Student: What chemical problem does this site on the DUF3299 domain-containing protein from Flavobacteriaceae pose?

Tutor: It mixes aromatic rings with acidic side chains, many of them on loops. A binder has to cover the oily patches while leaving nearby charges and backbone groups with partners or access to water.

Student: The target sequence is: MHKIAFLILFFIVTKFNLFSQEKLTWHDLADVKFYNVYSVKYDDIFLKPRFGPIIKSYQGAQIRIRGYFLDFSIEEDEFFIVSKNPRSSCFFCGAAGPESIVEVVFKQNPKFKTDQIVEVTGVLELNTDDVDHCNYILKEATGRLIN

The starting minibinder, 94 residues long, is: DELERRAESVERLIAEERQLQKELGVLNNTSFILARLAEKVVKYYRKVKKDDGDGDDDDVRELLLEKFDRVEELLAQDVAHLREEVEEKRRAAQ

Backbone model:
Amino acid sequence: MHKIAFLILFFIVTKFNLFSQEKLTWHDLADVKFYNVYSVKYDDIFLKPRFGPIIKSYQGAQIRIRGYFLDFSIEEDEFFIVSKNPRSSCFFCGAAGPESIVEVVFKQNPKFKTDQIVEVTGVLELNTDDVDHCNYILKEATGRLIN
Amino acid sequence: DELERRAESVERLIAEERQLQKELGVLNNTSFILARLAEKVVKYYRKVKKDDGDGDDDDVRELLLEKFDRVEELLAQDVAHLREEVEEKRRAAQ
Repeated sequence: MHKIAFLILFFIVTKFNLFSQEKLTWHDLADVKFYNVYSVKYDDIFLKPRFGPIIKSYQGAQIRIRGYFLDFSIEEDEFFIVSKNPRSSCFFCGAAGPESIVEVVFKQNPKFKTDQIVEVTGVLELNTDDVDHCNYILKEATGRLIN
Repeated sequence: DELERRAESVERLIAEERQLQKELGVLNNTSFILARLAEKVVKYYRKVKKDDGDGDDDDVRELLLEKFDRVEELLAQDVAHLREEVEEKRRAAQ
């Protein structure tokens, strides 16, 4: 009886976690520290993230986050950002750190414009080593306009 | 030529951004991505110029000017911020 009840509880908990999505805040994304690392490929020093235990627990999880949409696409090279701050005071203007932006790879081409507030949902990838991408990436993403 | 002046301006901003980041002792992924985006615009312009010649298509020219405006604005803002950080670091070291 106890072993059967324990197995049922484990199975229920496991299934619930598979379908859960977590709302993250920019405070959750601030669970990161940065240190200098030499890149042989680029012959330069890069600021490498050391992700904390809270944000690490969401690696590979489906999450959602709300922020300012930034469209940096050039030709067929699509590059979309969700930012803590609007374009005038975002990381690219030097007003905030790299933890204040999330690169978003959408399932389908989004219809949003720069500085609209959106909520995006996708699979969180923590990027430590690929200098061609942001430290935070949402893959297979969808989004909706918030006003 | 206006497009060539814009391409050279963007190239100078990229170089200055890189130099300021080296003086701060840090180069991060997001600033590197901005420089790469700007480089792609310049490379696209130079490809179009080589293939089609200068000023052959007014629609392409206007599109390129818009792209240069976008990346030059972002680079100039980043450079301005990096200059302030370098100056603050220099004052702290005195």

How are mutations judged?

Tutor: Each design is compared with the parent sequence, the best one so far. All structures and binding outcomes here are computational estimates, with no measurement behind them.

Student: What happens with N29I in the binder's second helix and K67R in its third?

Tutor: Predicted binding is reduced. In the parent sequence, N29 touches target V131 and hydrogen-bonds to the backbone of target H133, while K67 rests against target I74. The mutant cannot be placed reliably, so its contacts are unknown and neither mutation takes the blame alone.

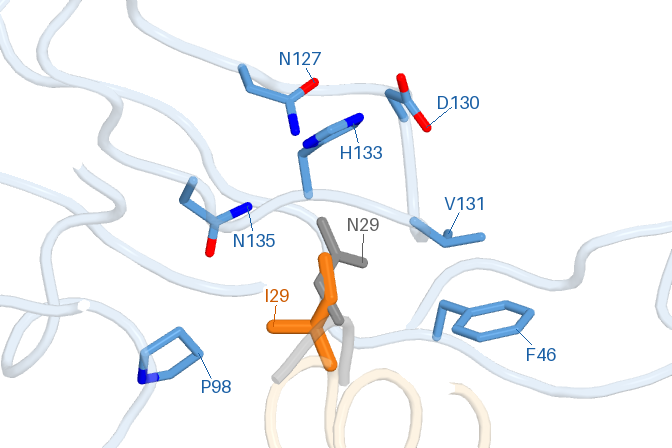
N29I near target V131 and H133, with the old side chain gray, the new one orange and target residues blue. These views use one predicted model apiece and draw its polar contacts as dashes; the discussion ignores those that don't recur across predictions.

Student: And N29L by itself?

Tutor: It ranks lower, again without a dependable pose. Leucine is close to asparagine in size, but its side chain cannot hydrogen-bond to target H133. Either its shape or its lack of polarity may suit this loop poorly.

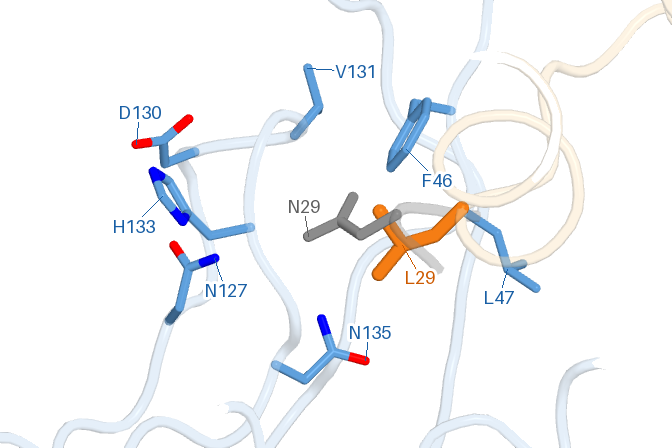
N29L beside target V131, H133 and N135.

Student: What about N29Y with its neighbor T30M?

Tutor: Predicted binding is essentially unchanged. Y29 trades the asparagine's contacts for target F46 and N135. M30 keeps target F91 but exchanges F92 and I101 for G94. Binder R18 also loses its salt bridge to target D44, so gains and losses may cancel.

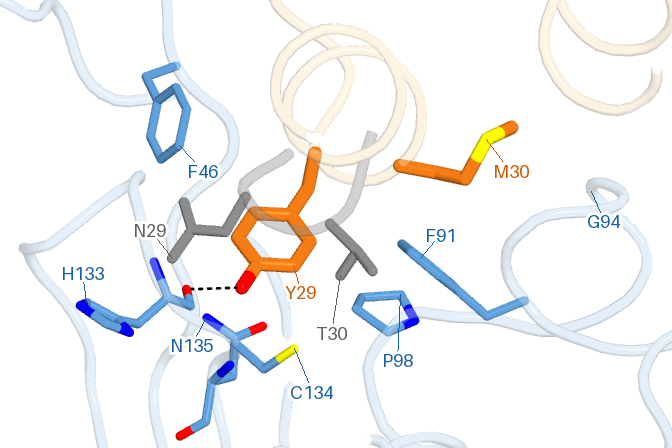
N29Y and T30M among target F46, F91, G94 and N135.

Student: How do K22R in the first helix and K40I in the second fare?

Tutor: The design ranks about the same. Either residue at 22 only grazes target D44. I40 still touches target D77 but gives up the lysine's salt bridge, which suggests that this charge pair is dispensable here.

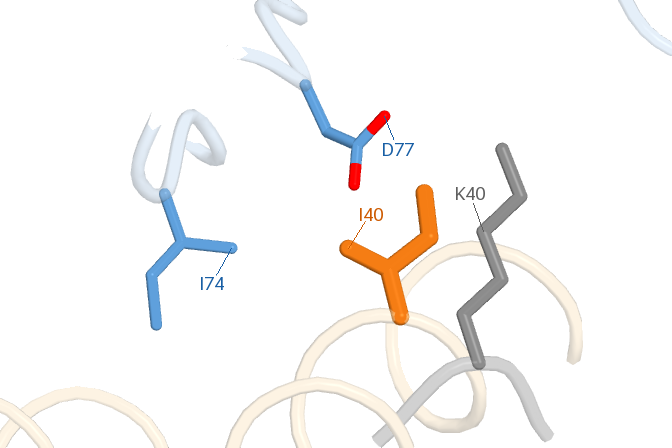
K40I beside target I74 and D77.

Student: What does N29M do?

Tutor: It leaves predicted affinity about level. Methionine loses the hydrogen bond to target H133, keeps V131 and reaches C134 and N135. That bond therefore seems replaceable, perhaps because a flexible, unbranched chain finds compensating contacts where leucine cannot.

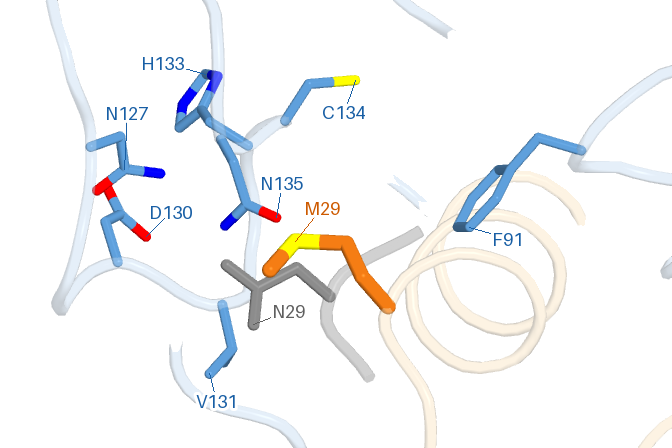
N29M with target V131, H133, C134 and N135.

Student: And K40R with Q77V, in the third helix?

Tutor: Predicted binding holds steady, so the starting design is still the parent sequence. Arginine preserves the positive charge and the salt bridge to target D77, and valine touches target C93 as glutamine does.

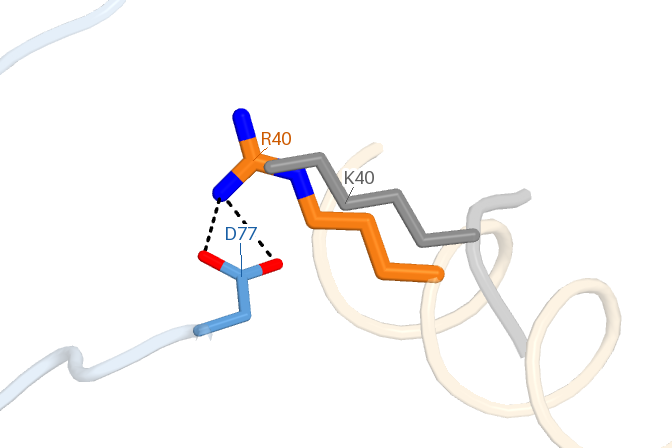
K40R next to target D77.

Student: What comes of R70L, also in the third helix?

Tutor: Predicted affinity is far higher, and this becomes the parent sequence. Arginine lies against target F72 and hydrogen-bonds to the backbone of D71. Leucine drops that bond, keeps F72 and meets target R87. Binder K47 gains a salt bridge to target E75, and binder K67 gains both a salt bridge and a backbone hydrogen bond with target D71. A compact, neutral side chain plausibly fits beside a ring and an arginine better than another positive charge does.

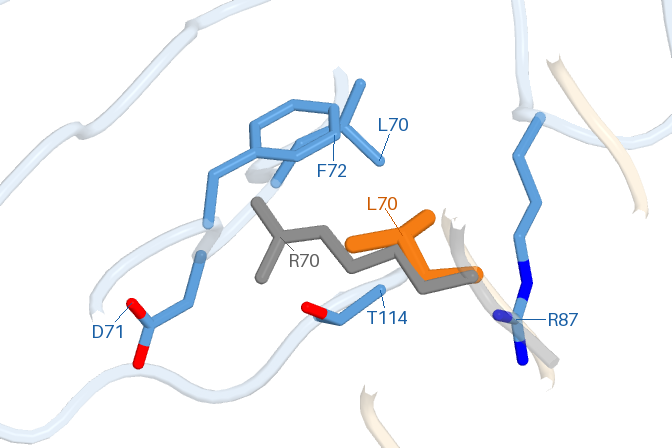
R70L near target D71, F72 and R87, with the old binder laid onto the new pose.

Student: From there, what about L70H with L27N, in the loop after the first helix?

Tutor: That design ranks lower. N27 keeps the loop's backbone hydrogen bonds to target I45 and L47, stays against F46, and adds hydrogen bonds to D44 and I45. H70 still meets target F72 and R87. The contacts don't explain the drop, though both mutations put polar groups beside aromatic rings.

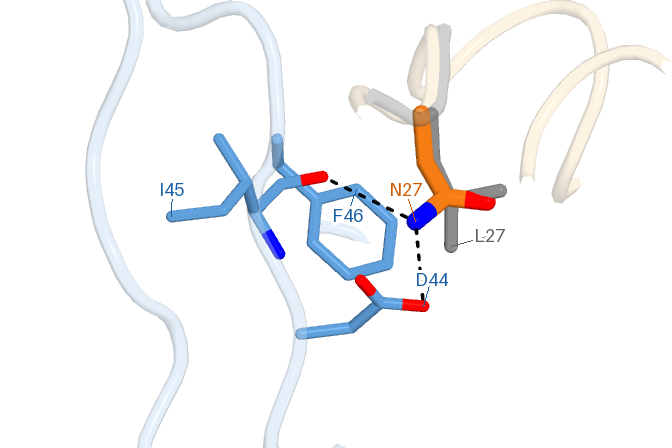
L27N beside target D44, I45 and F46.

Student: Suppose N29Y is paired with R18L, in the first helix?

Tutor: Predicted affinity is lower. Neither residue at 18 has a stable target contact. Y29 touches target F46 and V131 but lacks the bond to H133. Other contacts shift, with binder V26 leaving target L47 and binder I33 leaving target D132. The bulky ring may disturb its neighbors, but its effect is not isolated.

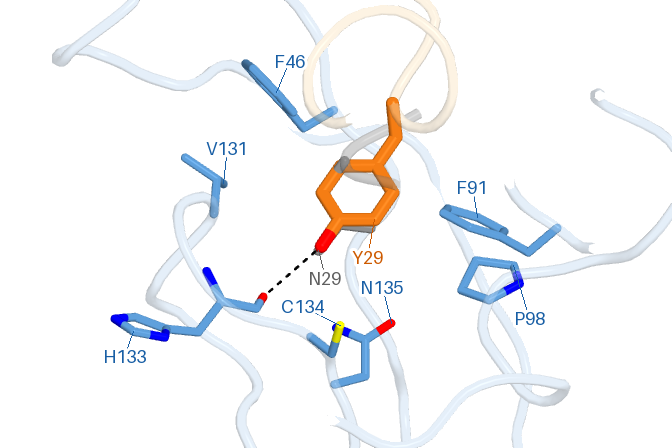
N29Y among target F46, V131 and H133.

Student: How about L27K with L37A, in the second helix?

Tutor: Predicted binding is improved, and both mutations join the parent sequence. K27 keeps the leucine's backbone bonds and its contacts with target D44 and F46, while adding a salt bridge to D44. The smaller A37 retains target F72 but no longer reaches F79. The new charge pair, the reduced bulk or both could be responsible.

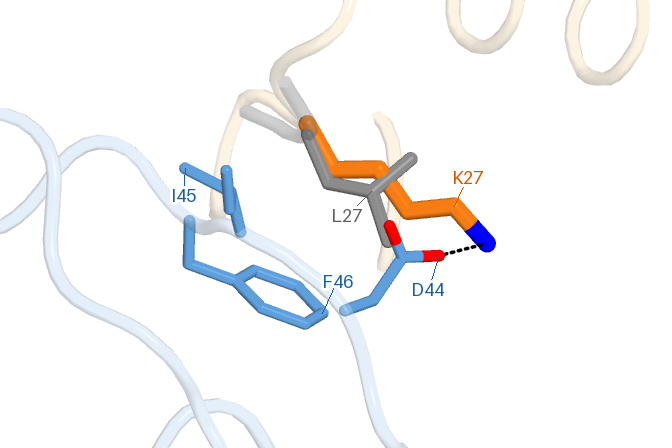
L27K with target D44, I45 and F46.

Student: What follows from N28T, in the loop, plus Q77R?

Tutor: The ranking hardly moves. N28 only brushes target P98, whereas T28 leans on target L47. Q77 in this parent sequence hydrogen-bonds to the target backbone at R87, S89 and F91; arginine bonds at R87 and S88 instead. Both side chains are hydrogen-bond donors, so either may serve that loop.

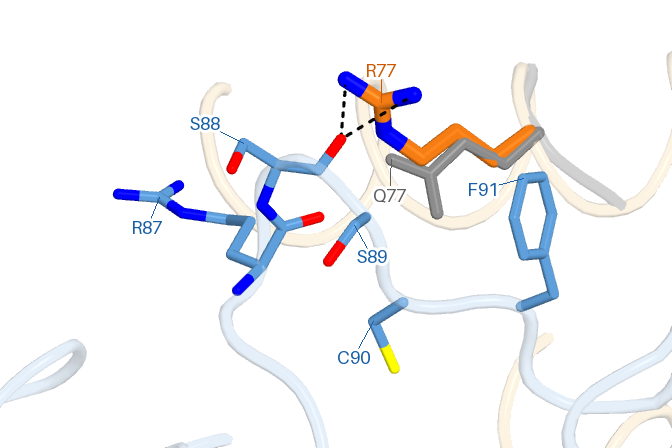
Q77R beside target R87, S88, S89 and F91.

Student: And K27I alone?

Tutor: Predicted affinity is about the same, and K27 stays. Isoleucine loses the salt bridge but still touches target D44 and F46 and keeps the backbone bonds, while binder R36 gains a hydrogen bond to target Y42. This cautions against crediting the earlier improvement to the salt bridge alone.

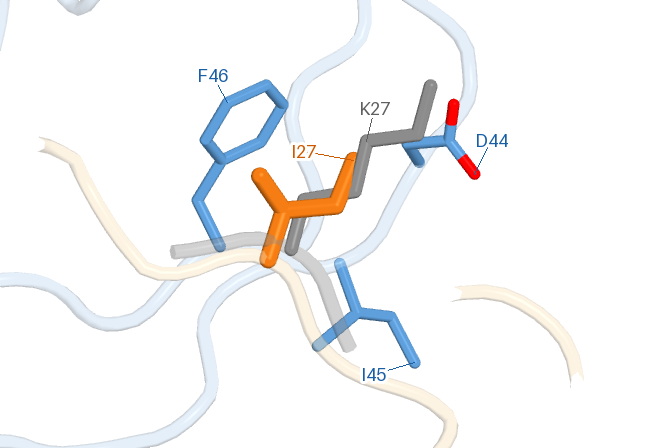
K27I near target D44, I45 and F46.

Student: What about L34E, in the second helix, with K67I?

Tutor: Predicted binding is sharply reduced, and no trustworthy pose emerges. In the parent sequence, L34 sits against target F92, while K67 pairs with the charge of target D71 and bonds to the backbone of D71 and S73. An acid beside an oily ring could be costly, as could removing the lysine's polar bonds, but this design cannot separate them.

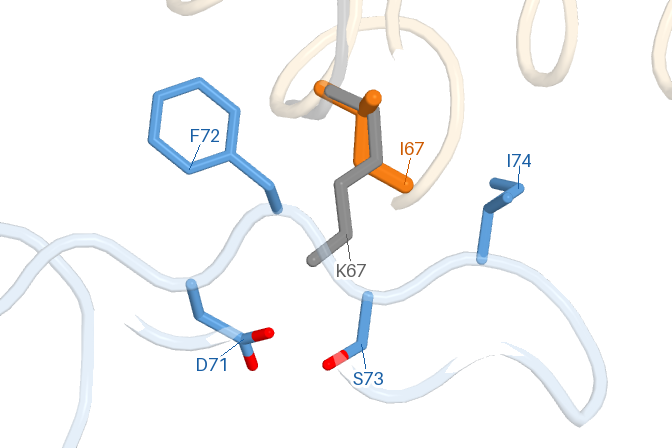
K67I near target D71 and S73, with the variant laid onto the earlier design's pose.

Student: How does K27M do with D78N, in the third helix?

Tutor: It ranks lower. M27 keeps the backbone bonds and target F46 but loses contact with D44. N78 stays against target F92 and adds a backbone hydrogen bond there, yet binder L74 and Q77 both lose their hold on target F91. Losses at either location might account for the result.

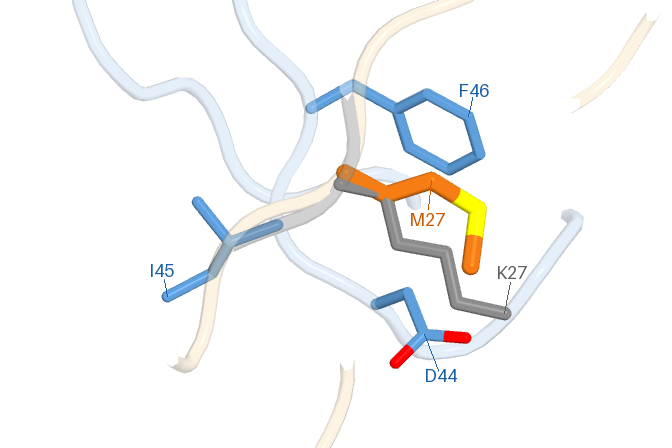
K27M beside target D44, I45 and F46.

Student: And F32Y, in the second helix, with L70Y?

Tutor: Predicted affinity is much lower. F32 nestles among target Y42, F46 and V131, whereas Y32 retains only V131. Y70 keeps target F72 and R87 and extends to T114, while binder Q77 loses its bond to target F91. The added hydroxyl at 32 may disrupt the aromatic cluster, or the ring at 70 may be too large.

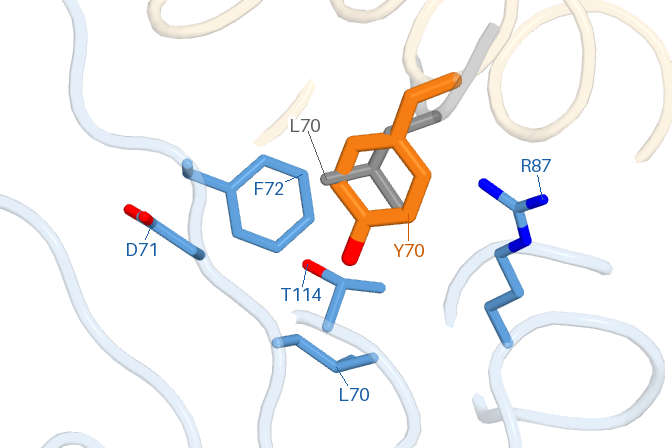
L70Y among target F72, R87 and T114.

Student: Which design comes out best overall?

Tutor: The one carrying L27K, L37A and R70L, which ranks far higher than the start and has a confidently predicted interface. Its sequence is: DELERRAESVERLIAEERQLQKELGVKNNTSFILARAAEKVVKYYRKVKKDDGDGDDDDVRELLLEKFDLVEELLAQDVAHLREEVEEKRRAAQ

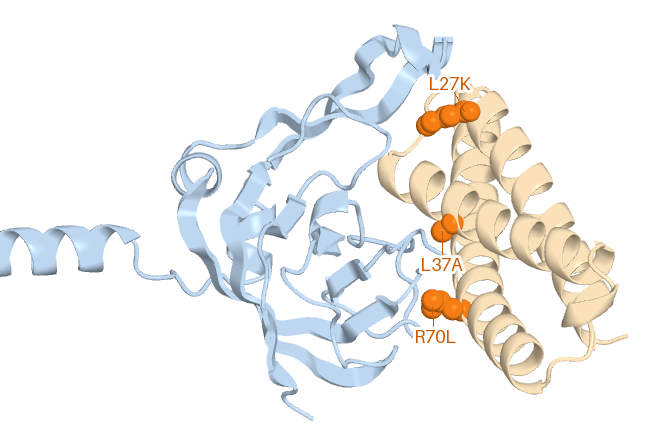
The whole final complex, with the target pale blue, the binder pale orange and the side chains changed by L27K, L37A and R70L as orange spheres.

Student: So what does this target want from a binder?

Tutor: The predictions favor a nonpolar center. The clearest evidence is for leucine at binder position 70, against target F72 and R87. The best design also sets F32 against target Y42 and F46, I33 against F79, L34 against F92 and a small A37 against F72, though none of these is tested alone.

Around that center, they favor hydrogen bonds to the target backbone and complementary charges. Binder position 27 pairs its backbone with target I45 and L47, and accepts lysine or isoleucine, both of which touch D44 and F46. Position 29 accepts asparagine or methionine, and Q77 bonds to the target loop from R87 to F91. Binder R36, K40, K47 and K67 meet target D132, D77, E75 and D71 respectively, although the charge at 40 appears optional.

The predictions argue against arginine at 70 and leucine at 29. Less certainly, because the mutations come in pairs, they discourage an acid at 34, losing the lysine at 67, tyrosine at 32, and histidine or tyrosine at 70.